The target is a GIY-YIG domain-containing protein, with a fold found in many nucleases. Its site is an exposed strand edge flanked by tyrosines and basic side chains.

Target sequence: MVTAEKTAKSWWLYIVECADNSLYTGITNDIERRMAKHNEGTASRYTRARTPVKLVYREPHPDRSSASRRELEVKRLARDEKLALISAGARRAKRKYSPRETDKATP

Starting design, a 75-residue minibinder: MIKLKKKELEKIVKEMRKLAKKIEKFLKKNGYEMYGFEVGVNGKKYNMAEIVLYYKKKNTDIYVEVSIFIDYKLI

Structure prediction before any mutation:
Amino acid sequence: MVTAEKTAKSWWLYIVECADNSLYTGITNDIERRMAKHNEGTASRYTRARTPVKLVYREPHPDRSSASRRELEVKRLARDEKLALISAGARRAKRKYSPRETDKATP
Amino acid sequence: MIKLKKKELEKIVKEMRKLAKKIEKFLKKNGYEMYGFEVGVNGKKYNMAEIVLYYKKKNTDIYVEVSIFIDYKLI
Repeated sequence: MVTAEKTAKSWWLYIVECADNSLYTGITNDIERRMAKHNEGTASRYTRARTPVKLVYREPHPDRSSASRRELEVKRLARDEKLALISAGARRAKRKYSPRETDKATP
Repeated sequence: MIKLKKKELEKIVKEMRKLAKKIEKFLKKNGYEMYGFEVGVNGKKYNMAEIVLYYKKKNTDIYVEVSIFIDYKLI
């Protein structure tokens, strides 16, 4: 069933959206722990003042160096470019199940 | 409150990242490994720049977070 060992630990670049619509960027190799701290409201001064927060984007990286370089690139993006990145990620996730008009027969 | 132009803020954030690297060297020597960091800059109502570093001491349940932050007014 599960392998004897976990798969190689991935690093993630991620973006959370705060209640004031600001975008907060980070990297981690333990995204579940990081999101749990954000949801508890104990993660950072920046996000504690801007709860609730929502994970809106993540991308995997093979190591910390790759994620770190990506964080710098993402940090330089203008807000609309970050939003485009987030939208592209959301479209990719939805592509596995395209909503179809399941109710063409409906009134 | 520190009053900053945009270019000055960018320079300060770069210096905050350099300070974060010095802190990491110390923590690594003391058996800590990084498991993430986050960077927040600018807020509409309250201007803040913050870098948070997340470390775990190897073979323990000891976690350390380090926060480097400034409050400022953009001019």

All structures and outcomes here are predictions, and binding has not been measured.

The binder's first strand pairs with the target backbone from T25 to N29. From that strand, binder E38 reaches target Y14, Y24, R34 and H38. The binder's second strand meets target R45 and Y46, while its helix faces target R64 and E71. Each step is compared with the working design, the best so far.

## Step 1: positions 34, 50 and 69

The binder changes M to S at position 34, E to K at position 50 and F to Y at position 69, and the predicted effect is strongly negative. Originally, M34 rests against target R64, F69 against target R45, and E50 hydrogen-bonds to the backbone of target R45 and Y46. The variant cannot be placed reliably. Charge reversal beside an arginine is a plausible cause, though it is not tested alone.

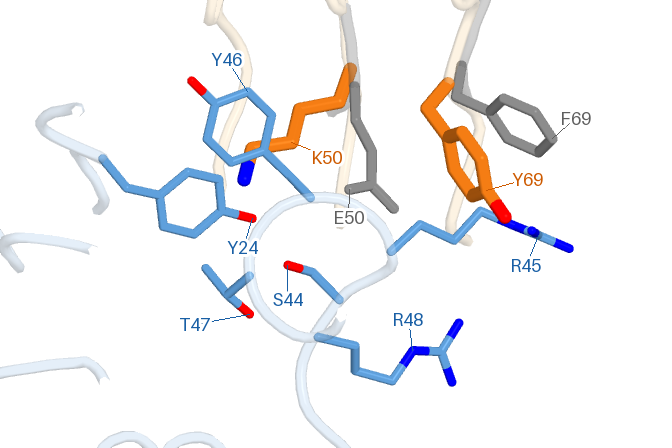
E to K at position 50 and F to Y at position 69 are overlaid on the earlier pose, with old side chains gray, new ones orange and target residues, including R45 and Y46, blue. The close-ups each come from a single predicted structure, whose polar contacts are dashed; the discussion ignores those that don't recur across predictions.

## Step 2: positions 38 and 54

Substituting E to F at position 38 and Y to T at position 54 is predicted to destabilize the complex severely. Both original residues contact target R34, E38 through a salt bridge. No dependable binding geometry emerges, perhaps because phenylalanine can replace neither the glutamate's charge nor its hydrogen bonds.

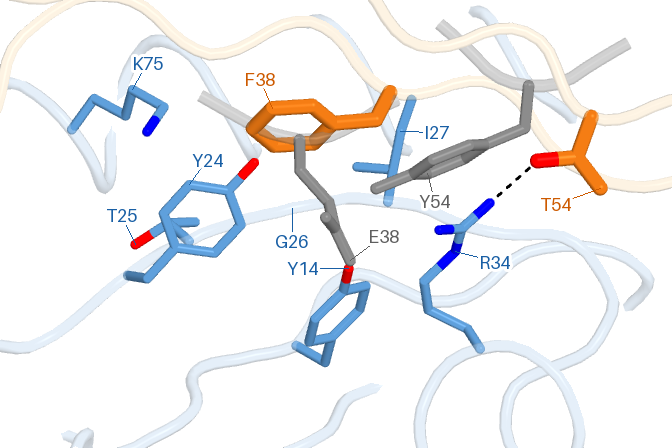
E to F at position 38 and Y to T at position 54 appear with target Y14, Y24 and R34.

## Step 3: positions 38 and 42

With E to V at position 38 and N to W at position 42, the design is expected to be a much weaker binder. Valine cannot make the polar contacts of binder E38, and tryptophan adds bulk to a loop that only grazed target Y46. Either could explain why the binder's placement becomes uncertain.

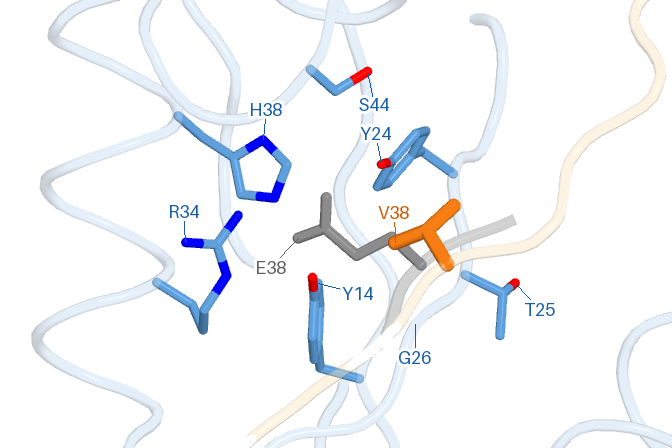
E to V at position 38 is shown with target Y14, Y24, R34 and H38.

## Step 4: positions 36 and 69

The predicted effect of G to A at position 36 and F to Y at position 69 is strongly positive. In the first strand, alanine sits against target T28, which glycine hardly reached. In the third, tyrosine keeps the contact with target R45. Binder F37 loses its contact with target E71, and binder E65 its salt bridge to target R34. Alanine may fill a small gap and steady the strand, but the two contributions are not separated. Both substitutions enter the working design.

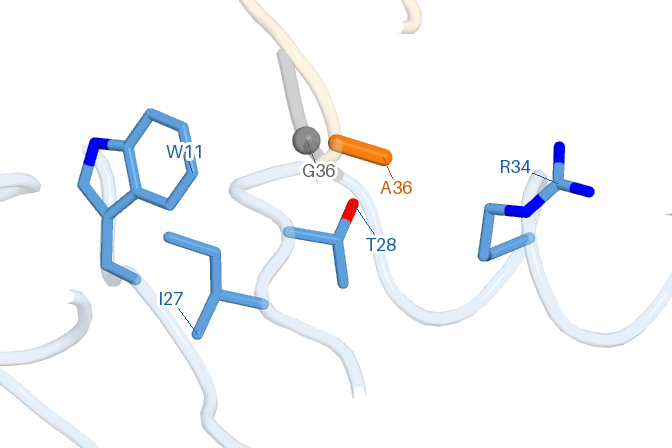
G to A at position 36 is shown with target I27, T28 and R34.

## Step 5: positions 38 and 54

Changing E to L at position 38 and Y to S at position 54 is predicted to destabilize the complex greatly. Serine still hydrogen-bonds to target R34, but leucine trades the glutamate's whole network for packing against target Y24. Binder V39 also loses its backbone bond to target T25, suggesting that the disruption spreads into the strand pairing.

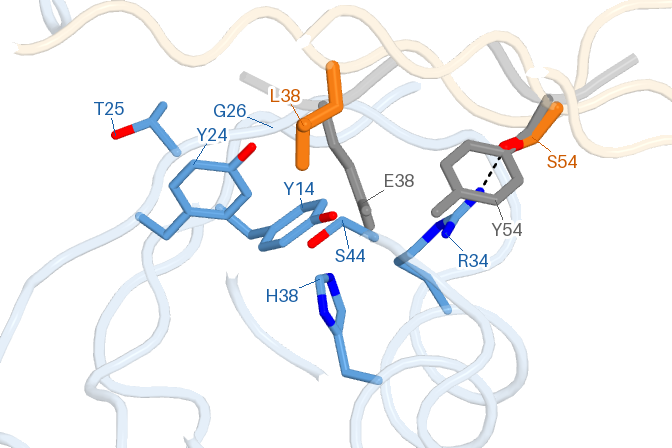
E to L at position 38 and Y to S at position 54 appear with target Y24, R34 and H38.

## Step 6: positions 28, 38 and 50

This step combines K to A at position 28, E to S at position 38 and E to F at position 50, and a much weaker binder is expected. Alanine removes a positive charge near target R64, but no reliable arrangement results. Losing the glutamates that engage target R34, R45 and Y46 probably outweighs that relief.

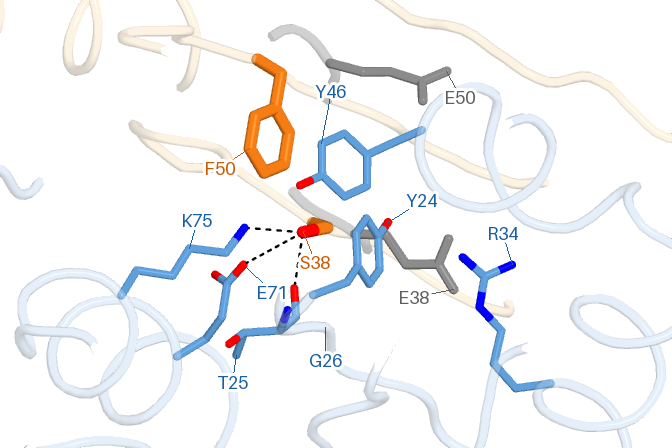
E to S at position 38 and E to F at position 50 appear with target Y24, R34 and Y46.

## Step 7: positions 36, 41 and 54

Together, A to F at position 36, V to I at position 41 and Y to E at position 54 have a strongly negative predicted effect. Phenylalanine reaches beyond target T28 to Y14, I27 and R34, glutamate forms salt bridges with target R33 and R34, and isoleucine makes no lasting contact. However, the binder shifts, breaking its links from F37 to target I27, E38 to target Y14 and R17 to target E71. The large ring may pry the paired strands apart.

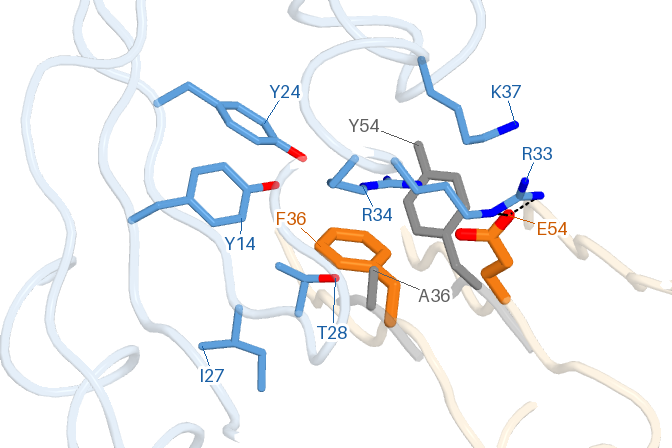
A to F at position 36 and Y to E at position 54 appear with target I27, T28, R33 and R34.

## Step 8: positions 35 and 54

With Y to L at position 35 and Y to T at position 54, the design is expected to be a weaker binder. Leucine preserves the backbone bonds to target T28 and N29, while threonine keeps a hydrogen bond to target R34 without the tyrosine's packing. The cost may be indirect, since binder E38 loses its hydrogen bonds to target Y24 and H38.

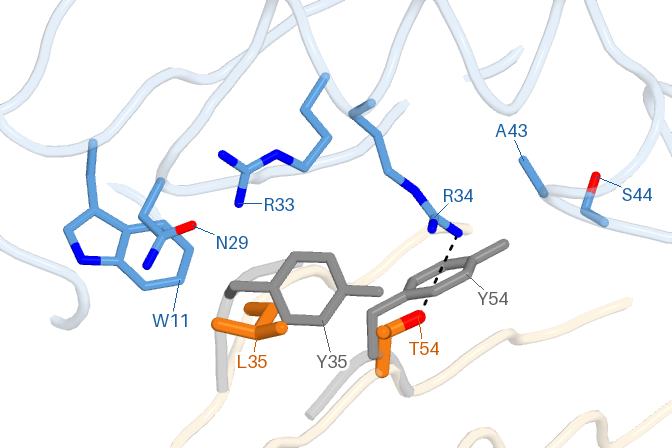
Y to L at position 35 and Y to T at position 54 appear with target N29, R33 and R34.

## Step 9: positions 24, 28 and 46

Substituting E to D at position 24, K to I at position 28 and Y to N at position 46 is predicted to stabilize the complex. On the binder helix, aspartate retains the salt bridge to target R64, and isoleucine brushes that arginine where lysine presented a like charge. Binder loop position 46 makes no persistent contact before or after. Reduced repulsion is a likely explanation, though not isolated. All three substitutions are carried forward.

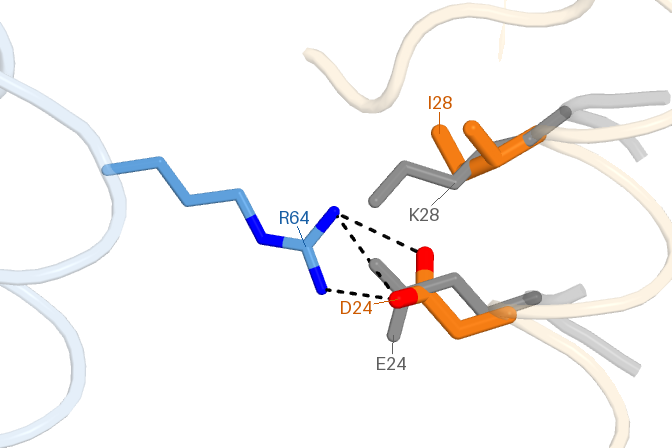
E to D at position 24 and K to I at position 28 appear with target R64.

## Step 10: positions 28 and 50

The predicted effect of I to M at position 28 and E to K at position 50 is strongly negative. Methionine, like isoleucine, only skims target R64. Lysine gives up the glutamate's hydrogen bonds to the backbone of target R45 and Y46, and binder M48 and Y69 both lose contact with target R45. This patch appears to favor a hydrogen-bond acceptor, which a charged lysine side chain cannot supply.

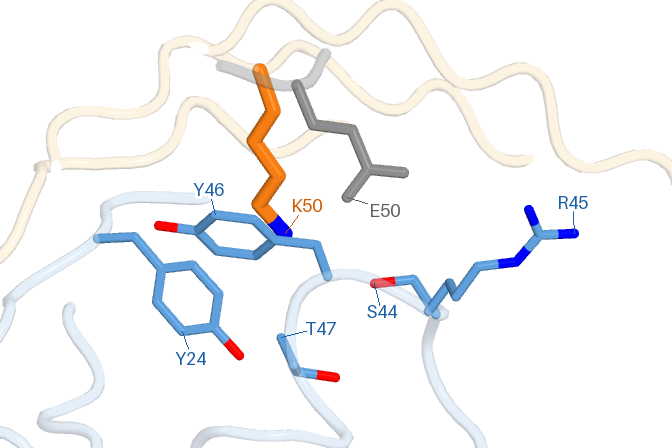
E to K at position 50 is shown with target Y24, R45, Y46 and T47.

## Step 11: positions 35 and 36

Changing Y to T at position 35 and A to W at position 36 is expected to give a much weaker binder. The original pair lies closely along target T28 and N29, and the variant finds no convincing position. As in step 7, a large ring may crowd the space that alanine fits.

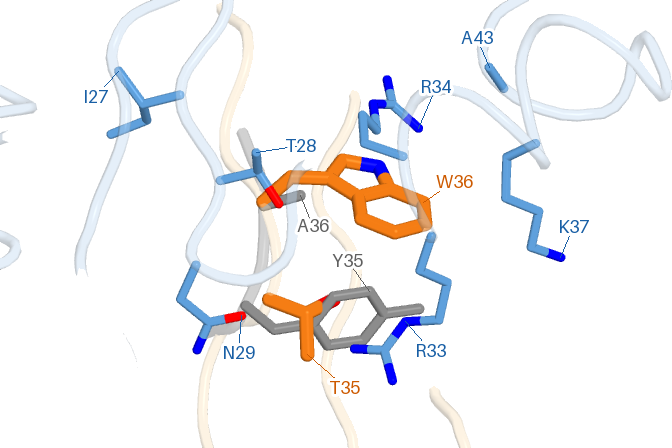
Y to T at position 35 and A to W at position 36 appear with target T28, N29 and R34.

## Step 12: positions 34 and 54

For M to Q at position 34 with Y to V at position 54, the predicted effect is about neutral. Glutamine keeps methionine's packing against target W11 and R64 and adds a hydrogen bond to the arginine. Valine scarcely reaches target R34 and loses tyrosine's bond to the backbone of target A43. Both positions may be tolerant, or gain and loss may cancel. The working design is unchanged.

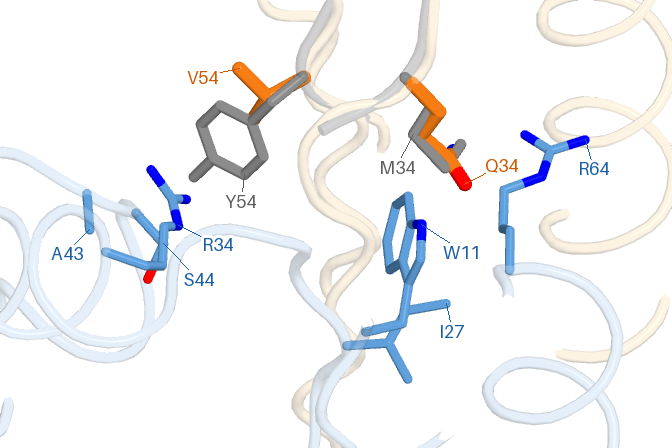
M to Q at position 34 and Y to V at position 54 appear with target W11, R34 and R64.

## Step 13: positions 38 and 47

The pair E to Q at position 38 and N to L at position 47 is predicted to destabilize the complex severely. Glutamine still hydrogen-bonds to target Y14 and Y24 and adds the backbone of A43, but loses the bond to target H38 and the salt bridge to R34. Leucine drops only a faint contact with target R50. Because glutamine nearly matches glutamate in shape, the missing charge is the likelier cause.

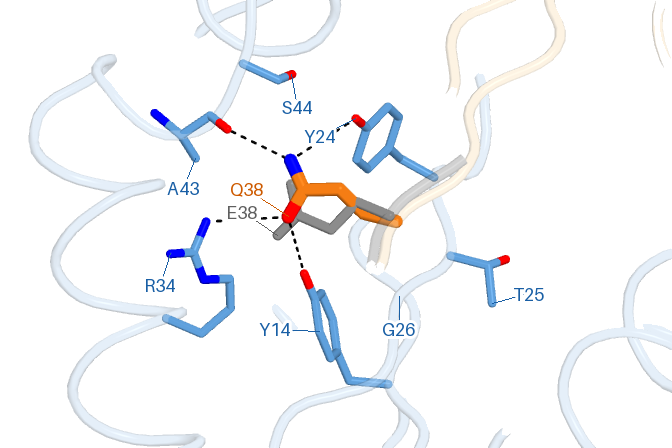
E to Q at position 38 is shown with target Y14, Y24, R34 and A43.

## Step 14: positions 39 and 42

With V to Y at position 39 and N to G at position 42, the design is expected to be a stronger binder. Tyrosine keeps the backbone pairing with target T25, while newly lying against target K75 and hydrogen-bonding to the backbone of target P107. Glycine exchanges a marginal contact with target Y46 for a backbone bond to target R50, perhaps by letting the loop turn more freely. Either could contribute, and both join the working design.

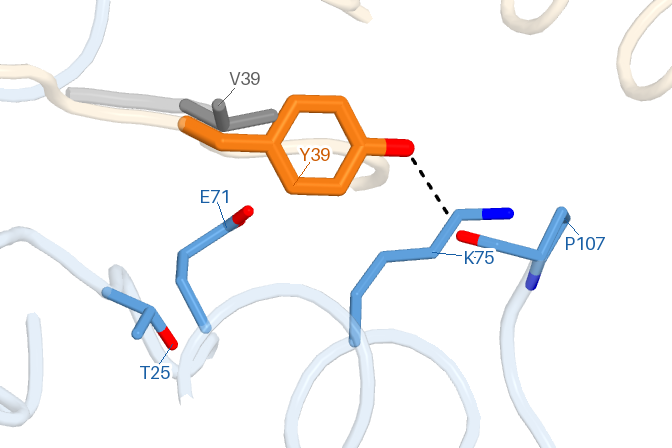
V to Y at position 39 is shown with target T25, K75 and P107.

## Step 15: positions 41 and 42

Substituting V to T at position 41 and G to S at position 42 has a strongly negative predicted effect. Threonine keeps valine's backbone bond to target Y46, but serine loses glycine's bond to target R50. The loop may need backbone angles that glycine adopts most easily, although the contacts hardly explain so large an effect.

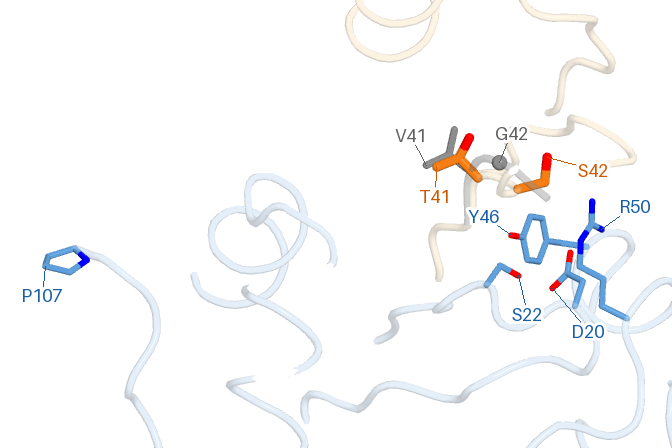
V to T at position 41 and G to S at position 42 appear with target Y46 and R50.

## Step 16: positions 30, 38 and 46

Combining N to K at position 30, E to I at position 38 and N to Y at position 46 is predicted to destabilize the complex greatly. Position 30 stays off the interface, and isoleucine merely rests against target H38. Binder N46 by now makes a backbone bond to target R50, which tyrosine replaces with packing, and binder V41 loses its bond to target Y46. Both the lost glutamate network and the disturbed loop probably matter.

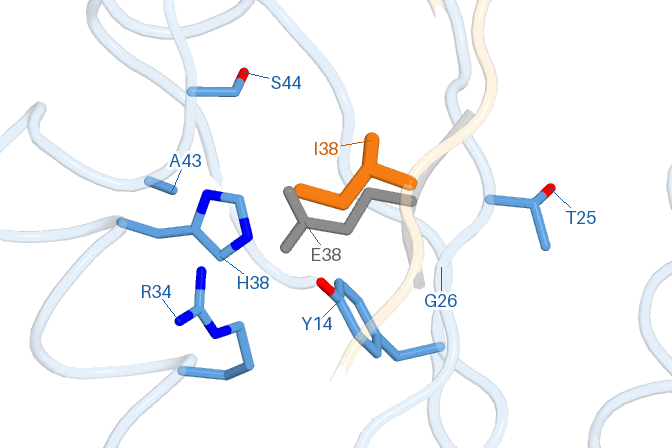
E to I at position 38 is shown with target Y14, R34 and H38.

## The resulting design

The best design overall comes from step 14: MIKLKKKELEKIVKEMRKLAKKIDKFLIKNGYEMYAFEYGVGGKKNNMAEIVLYYKKKNTDIYVEVSIYIDYKLI

It differs from the start by carrying D24, I28, A36, Y39, G42, N46 and Y69. Its interface is predicted with confidence, and it is expected to be a much stronger binder than the starting design.

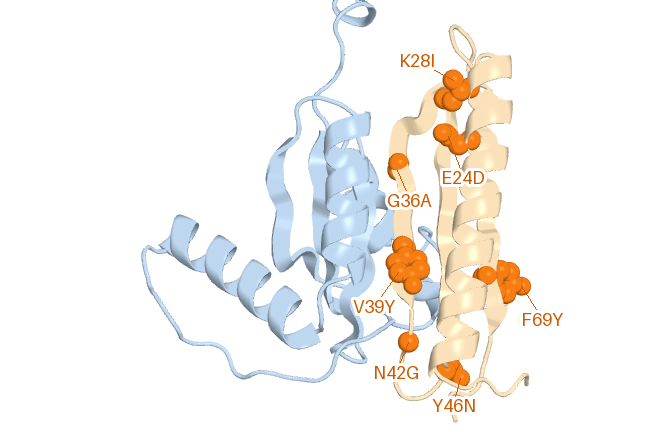
The final complex shows the target in pale blue and the binder in pale orange, with side chains that differ from the start as orange spheres.

## What the target wants

The predictions favor a binder strand whose positions 35, 37 and 39 pair with target N29, I27 and T25, supported by two glutamates. Binder E38 engages target Y14, Y24, R34 and H38, and binder E50 holds the backbone of target R45 and Y46. Every variant replacing either fares far worse, though always alongside other substitutions.

Around this core, the favored binder has a small alanine at 36, a tyrosine at 39 reaching target K75 and P107, and a flexible glycine at 42 near target R50. Facing target R64, it has an acid at 24 and an uncharged residue at 28, while its M48 and Y69 cover target R45. Binder positions 34 and 54 may allow some variation. The predictions argue against bulky rings at 36, uncharged residues at 38, lysine at 50, and extra side-chain contacts gained at the expense of strand pairing.